Substitutions in a nanobody designed against nitrogen regulatory protein P-II

The target is nitrogen regulatory protein P-II: MKLVTAVLPPHRVPDVMRALQSFGVRGVTVTEVQGYTPKRVRVEIYRGAEYRVDLSPRLRLDVLTLDFDAADLVRVIRAAGARGTGGGVVWVTPVEEVVRIRTRERGPDAV

The starting binder is a nanobody, numbered sequentially along its chain: DVQLQASGGGSVQAGGSLRLSCVASQNVSSFLLIGWYRQVPGSQRERVALIIDDRPSYAGSVEGRFTISRDNAKNSIYLQMNNLKPEDSAVYYCRAFDGDNYWGQGTQVTVSS

All structures and outcomes are computational predictions that have not been tested experimentally.

Mutant 1. The binder changes from S to D at position 57 and D to T at position 100, and scores below the starting design, which remains the running best. Binder S57, in CDR2, hydrogen bonds to target D72, while binder D100 has no steady contact. The mutant cannot be placed confidently on the target. Repulsion between the new aspartate and D72 is plausible, but neither substitution is tested alone.

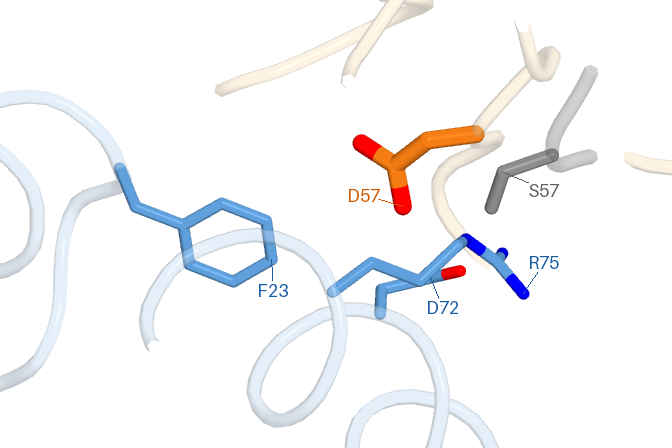
S to D at position 57, with the old side chain in gray, the new one in orange, and target F23, D72 and R75 in blue. These views use one predicted model apiece and draw its polar contacts as dashes; a bond that most other predictions lack is treated as absent in the text.

Mutant 2. S to N at position 30 ranks about level with the running best and is not kept. Either CDR1 side chain only grazes target R83. Elsewhere, binder L33 gains packing against target S22 and binder R47 loses its salt bridge to target D72, with no clear net effect.

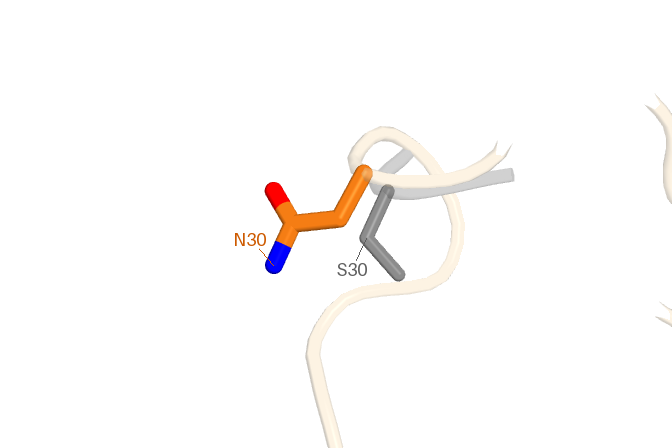
S to N at binder position 30.

Mutant 3. With L to D at position 50, S to F at position 57 and Y to I at position 58, the design ranks worse. Originally, binder L50 rests against target F23, S57 bonds to target D72, and Y58 brushes target F68. No reliable pose emerges for the mutant. Placing a charge against an aromatic ring and removing the serine hydroxyl could both be costly.

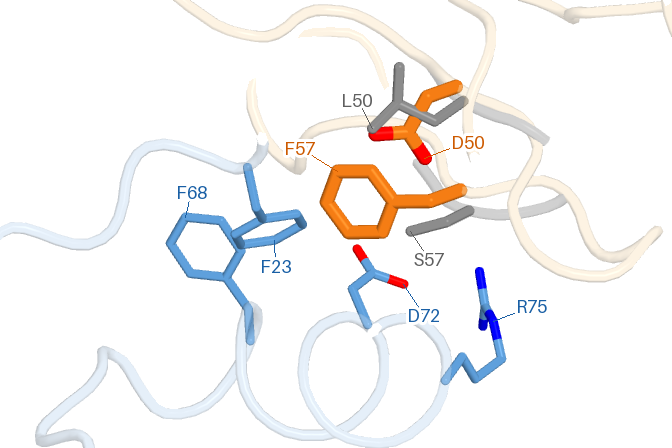
S to F at position 57 and L to D at position 50, near target F23, F68 and D72.

Mutant 4. L to Y at position 32 together with D to G at position 53 scores below the running best. Binder L32 lies against target A79, A80 and R83, and binder D53 forms a salt bridge with target R78 while touching A79. The new contacts are uncertain, but glycine cannot keep the bridge, and tyrosine may be too bulky for the leucine's site.

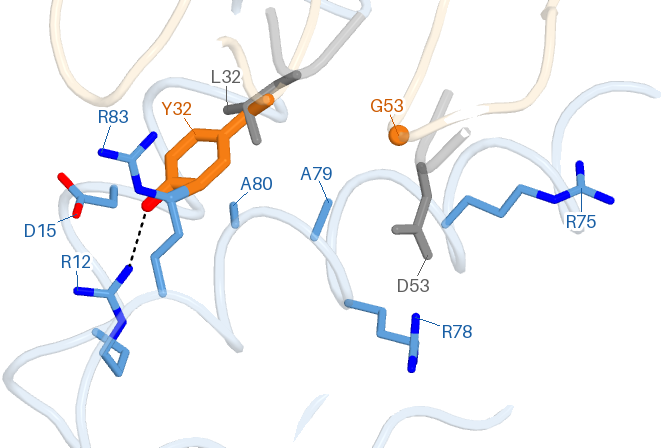
L to Y at position 32 and D to G at position 53, near target R78, A79, A80 and R83.

Mutant 5. L to H at position 32 and A to L at position 59 rank worse as a pair, and the placement is unreliable. Histidine is more polar than leucine and may suit target A79 and A80 less well. Binder A59 only skims target F68, although a larger residue there could also contribute.

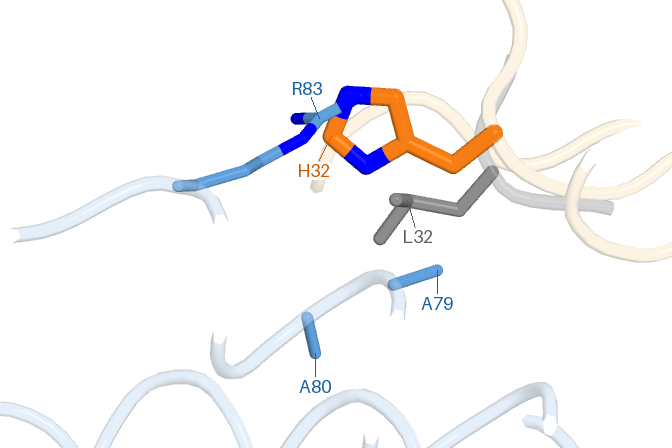
L to H at position 32, overlaid on the earlier pose beside target A79, A80 and R83.

Mutant 6. Combining S to A at position 30 with L to E at position 32 gives a design that scores below the running best and has no well-defined pose. Binder S30 hardly reaches target R83, so the likelier cause is position 32. Glutamate might pair with R83, but it would also bring a charge to the methyl groups of target A79 and A80.

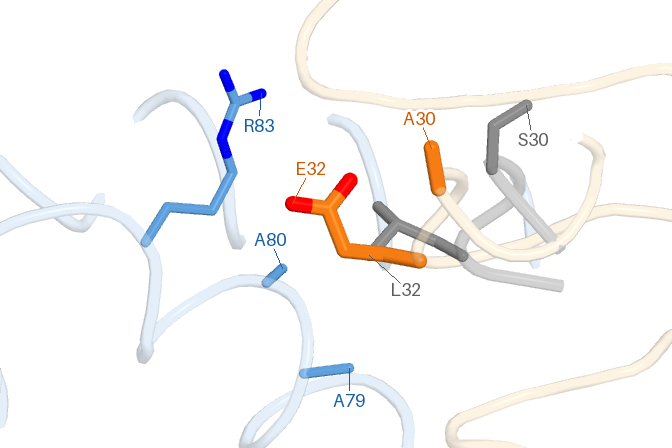
L to E at position 32 and S to A at position 30, near target A79, A80 and R83.

Mutant 7. I to E at position 52 plus P to Y at position 56 ranks worse. Binder I52 packs against target R75 and V76, and binder P56 lightly touches R75. The mutant's contacts are unresolved. Glutamate may sacrifice nonpolar packing, and losing proline may loosen CDR2.

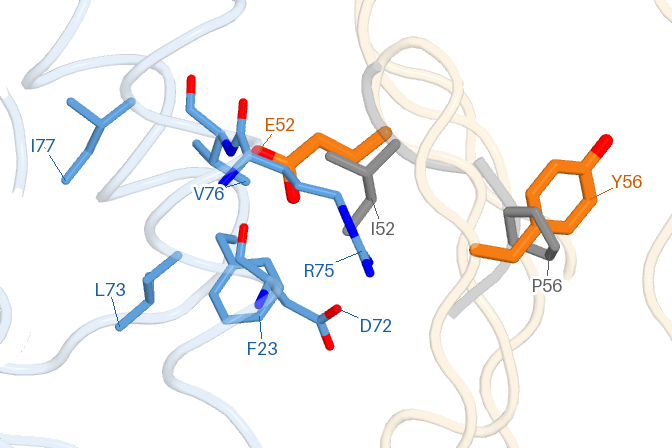
I to E at position 52 and P to Y at position 56, overlaid on the earlier pose near target D72, R75 and V76.

Mutant 8. D to W at position 100 scores about the same as the running best and is not carried forward. The CDR3 aspartate has no consistent target partner to lose. The tryptophan version cannot be positioned with confidence, so contacts do not explain the tie.

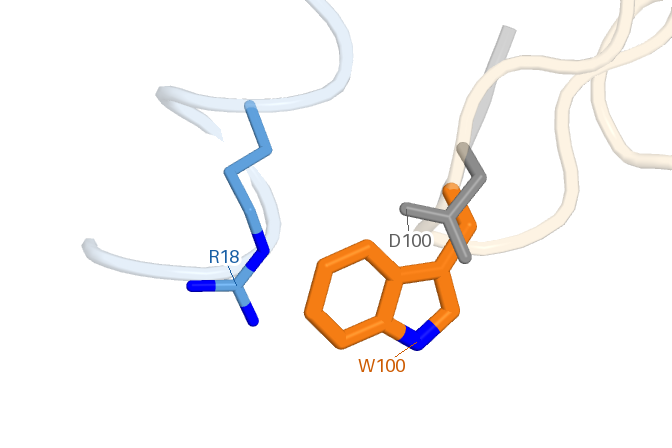
D to W at position 100, near target R18.

Mutant 9. After I to Q at position 52 and A to L at position 59, the binder ranks worse and lacks a dependable pose. Glutamine may be too polar to replace isoleucine against target R75 and V76. However, the substitution at 59, near target F68, also occurs in mutant 5 and could affect both.

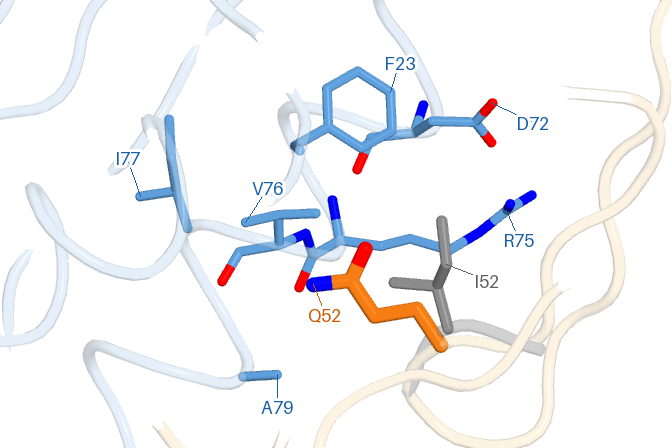
I to Q at position 52, overlaid on the earlier pose near target F23, R75 and V76.

Mutant 10. I to R at position 52, D to E at position 53 and A to Y at position 59 jointly score below the running best. The new geometry is uncertain. Arginine would bring positive charge close to target R75, while the longer glutamate might misalign the salt bridge to target R78. The tyrosine's share is unknown.

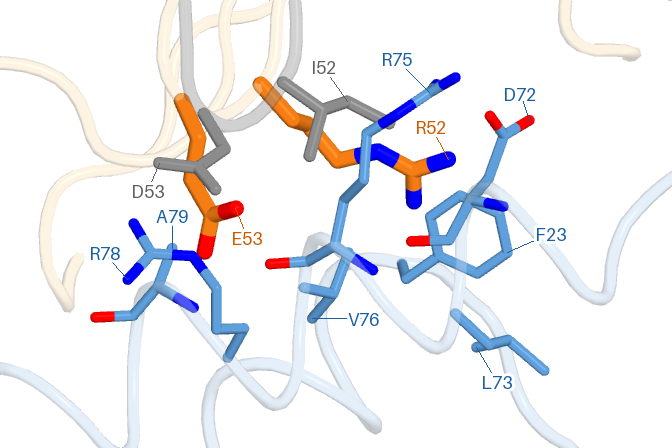
I to R at position 52 and D to E at position 53, overlaid on the earlier pose near target R75, V76 and R78.

Mutant 11. This mutant carries S to D at position 57, D to N at position 100 and N to G at position 101, and it ranks worse. Its pose is not trustworthy. As in mutant 1, an acid would face target D72, and glycine also removes the side chain of binder N101, a hydrogen-bonding partner of target S22.

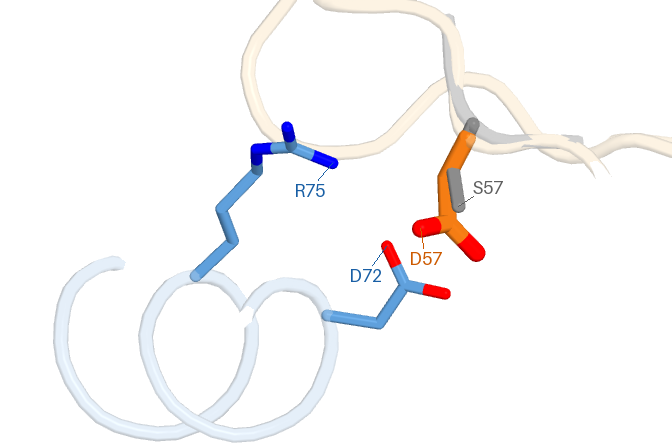
S to D at position 57, overlaid on the earlier pose beside target D72 and R75.

Mutant 12. L to G at position 32, I to R at position 52 and S to F at position 57 score below the running best, still the starting design. No convincing complex is predicted. The substitutions alter two nonpolar contacts and a hydrogen bond along the helical stretch from target D72 to R83, and any of them could be responsible.

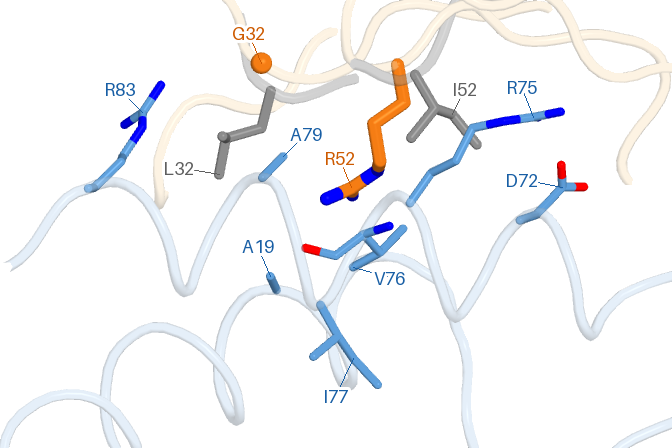
I to R at position 52 and L to G at position 32, overlaid on the earlier pose near target R75, V76, A79 and R83.

Mutant 13. G to M at position 99 ranks far better and becomes the running best. The glycine, in CDR3, offers only a backbone hydrogen bond to target R18. Methionine keeps this bond and adds packing against target D15 and R18. Elsewhere, binder D53 gains packing on target R78, while binder L32 loses it on target R83. This single substitution accounts for the gain, perhaps by covering more surface or by making the loop less flexible.

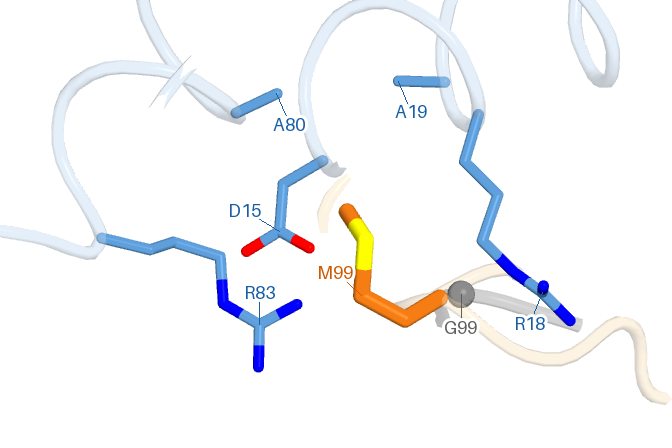
G to M at position 99, near target D15, R18 and A19.

Mutant 14. L to F at position 33, M to N at position 99 and N to T at position 101 score above mutant 13, and all three enter the running best. Binder L33 only grazes target F23, whereas the larger ring packs against both S22 and F23. Binder N99 touches target D15 and R18 more lightly than methionine does, and T101 preserves the hydrogen bond to target S22. Target R83 regains packing from binder L32 and gains a bond to the backbone of binder D98. The added contacts may outweigh those lost at 99, but the substitutions cannot be credited separately.

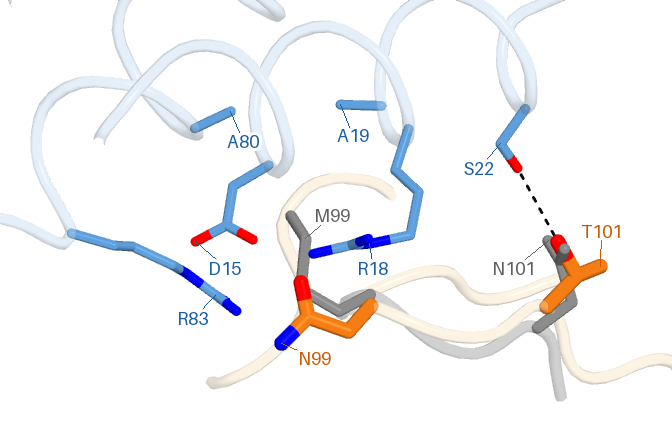
M to N at position 99 and N to T at position 101, near target D15, R18 and S22.

Mutant 15. T to L at position 101 ranks worse than the running best, mutant 14. Threonine hydrogen bonds to target S22, but leucine has no polar side-chain group and scarcely touches it. Binder R95 also loses a hydrogen bond to S22. Since both asparagine and threonine bond to this serine, the position appears to favor a small polar residue.

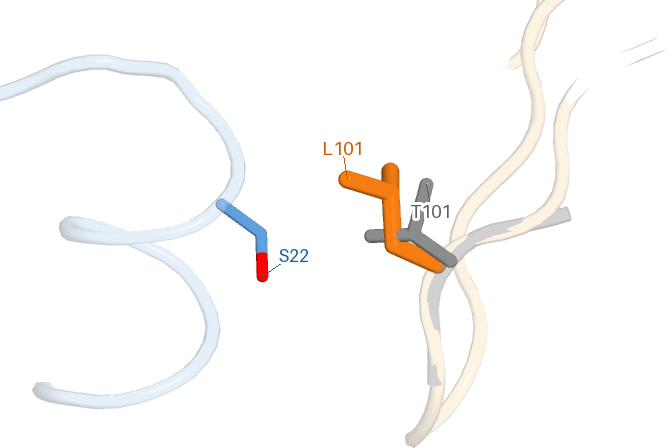
T to L at position 101, beside target S22.

Mutant 16. D to S at position 98 leaves the ranking essentially unchanged and is not adopted. Both residues bond to target R83 through the binder's backbone, which probably explains why the negative charge is dispensable.

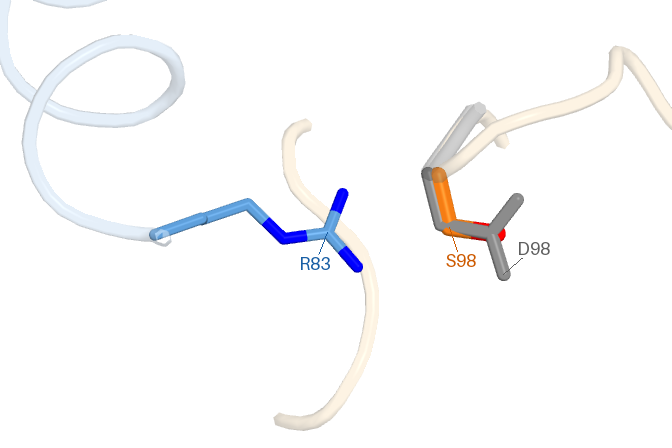
D to S at position 98, beside target R83.

Mutant 17. With F to L at position 33, F to Y at position 97 and N to G at position 99, the design scores below the running best. Leucine gives up the packing on target S22 and F23. Binder Y97 still covers target A19 and S22 and adds a hydrogen bond to the A19 backbone, but no longer packs against target R18, which glycine at 99 only brushes. Binder T101 also loses its bond to S22. One new hydrogen bond seems insufficient to offset these losses.

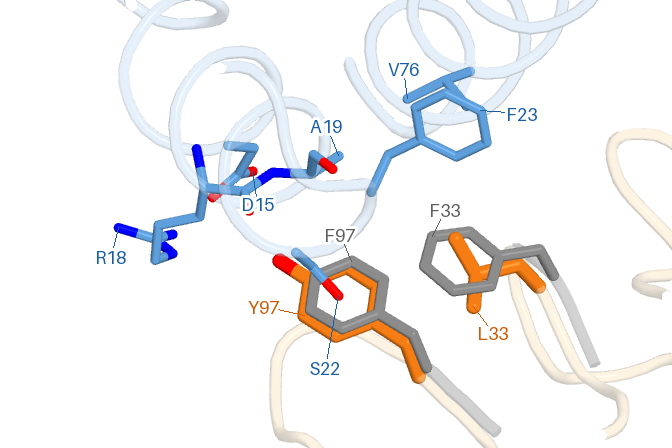
F to Y at position 97 and F to L at position 33, near target R18, A19, S22 and F23.

Mutant 18. I to T at position 52, R to F at position 55 and D to N at position 98 rank far worse. In the running best, binder I52 spans target F23, D72, R75 and V76, and the smaller threonine retains only the last two. Binder N98 lacks the backbone bond to target R83. Phenylalanine at 55 keeps the packing on target R75 while removing a nearby like charge, and binder R47 gains a salt bridge to target D72. Neither rescues the design, which suggests that the losses at 52, 98 or both dominate.

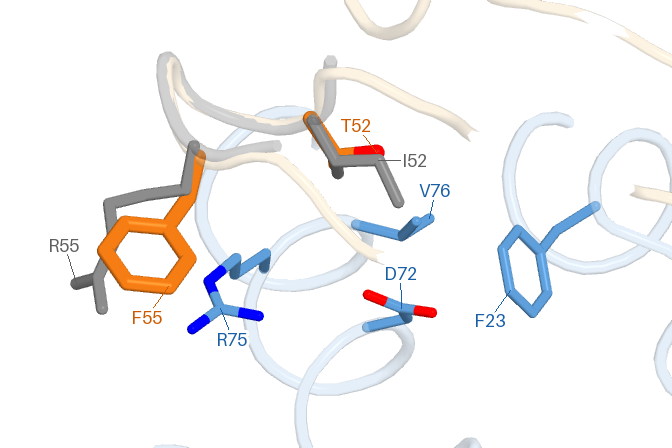
I to T at position 52 and R to F at position 55, near target F23, D72, R75 and V76.

Mutant 19. L to I at position 32 with R to T at position 55 scores above mutant 14 and becomes the running best. Isoleucine retains the leucine's contacts with target A79, A80 and R83. Threonine packs against target R75 as arginine does, but without setting two positive charges side by side. Relief of that repulsion is a reasonable explanation, although a better fit at 32 cannot be excluded.

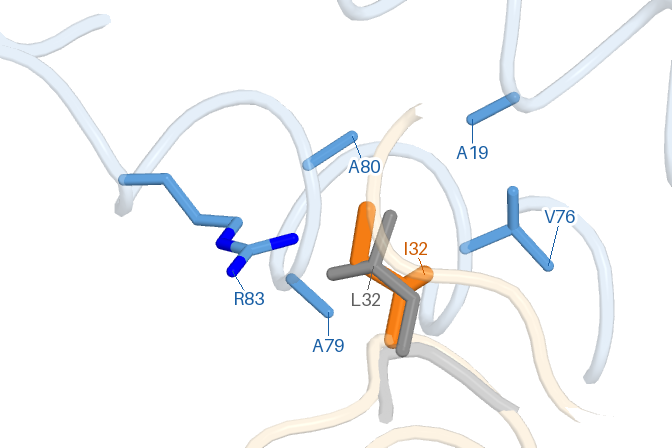
L to I at position 32, near target A79, A80 and R83.

The best design overall is mutant 19: DVQLQASGGGSVQAGGSLRLSCVASQNVSSFIFIGWYRQVPGSQRERVALIIDDTPSYAGSVEGRFTISRDNAKNSIYLQMNNLKPEDSAVYYCRAFDNDTYWGQGTQVTVSS

It ranks far better than the starting design and has a confidently predicted interface. It carries L to I at position 32, L to F at position 33, R to T at position 55, G to N at position 99 and N to T at position 101.

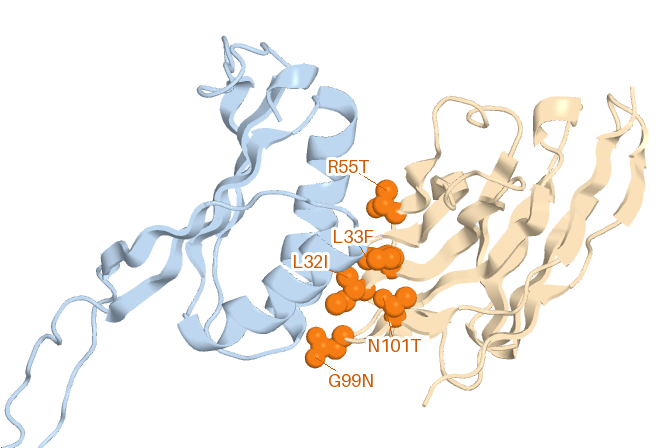
The final complex, with the target in pale blue, the binder in pale orange and the side chains that differ from the start as orange spheres.

The predictions favor a binder that lays nonpolar side chains across the target's helical surface. These are isoleucine or leucine at 32 against target A79 and A80, phenylalanine at 33 and leucine at 50 against target F23, isoleucine at 52 against target F23 and V76, and phenylalanine at 97 over target R18, A19 and S22.

Around this core, they favor matched polar partners: binder D53 for target R78, binder S57 for target D72, and binder R95 with a small polar residue at 101 for target S22. Binder R47 contacts target F23, and the binder backbone at 30 and 98 bonds to target R83. Position 99 appears to benefit from a side chain that reaches target D15 and R18, through packing with methionine or, in the final model, hydrogen bonds with asparagine. A neutral residue at 55 appears to suit target R75.

The predictions disfavor leucine at 101. On the less direct evidence of combined substitutions, they also disfavor polar or charged residues at 32, 50 and 52, glycine at 32 or 53, and like charges facing target D72 or R75.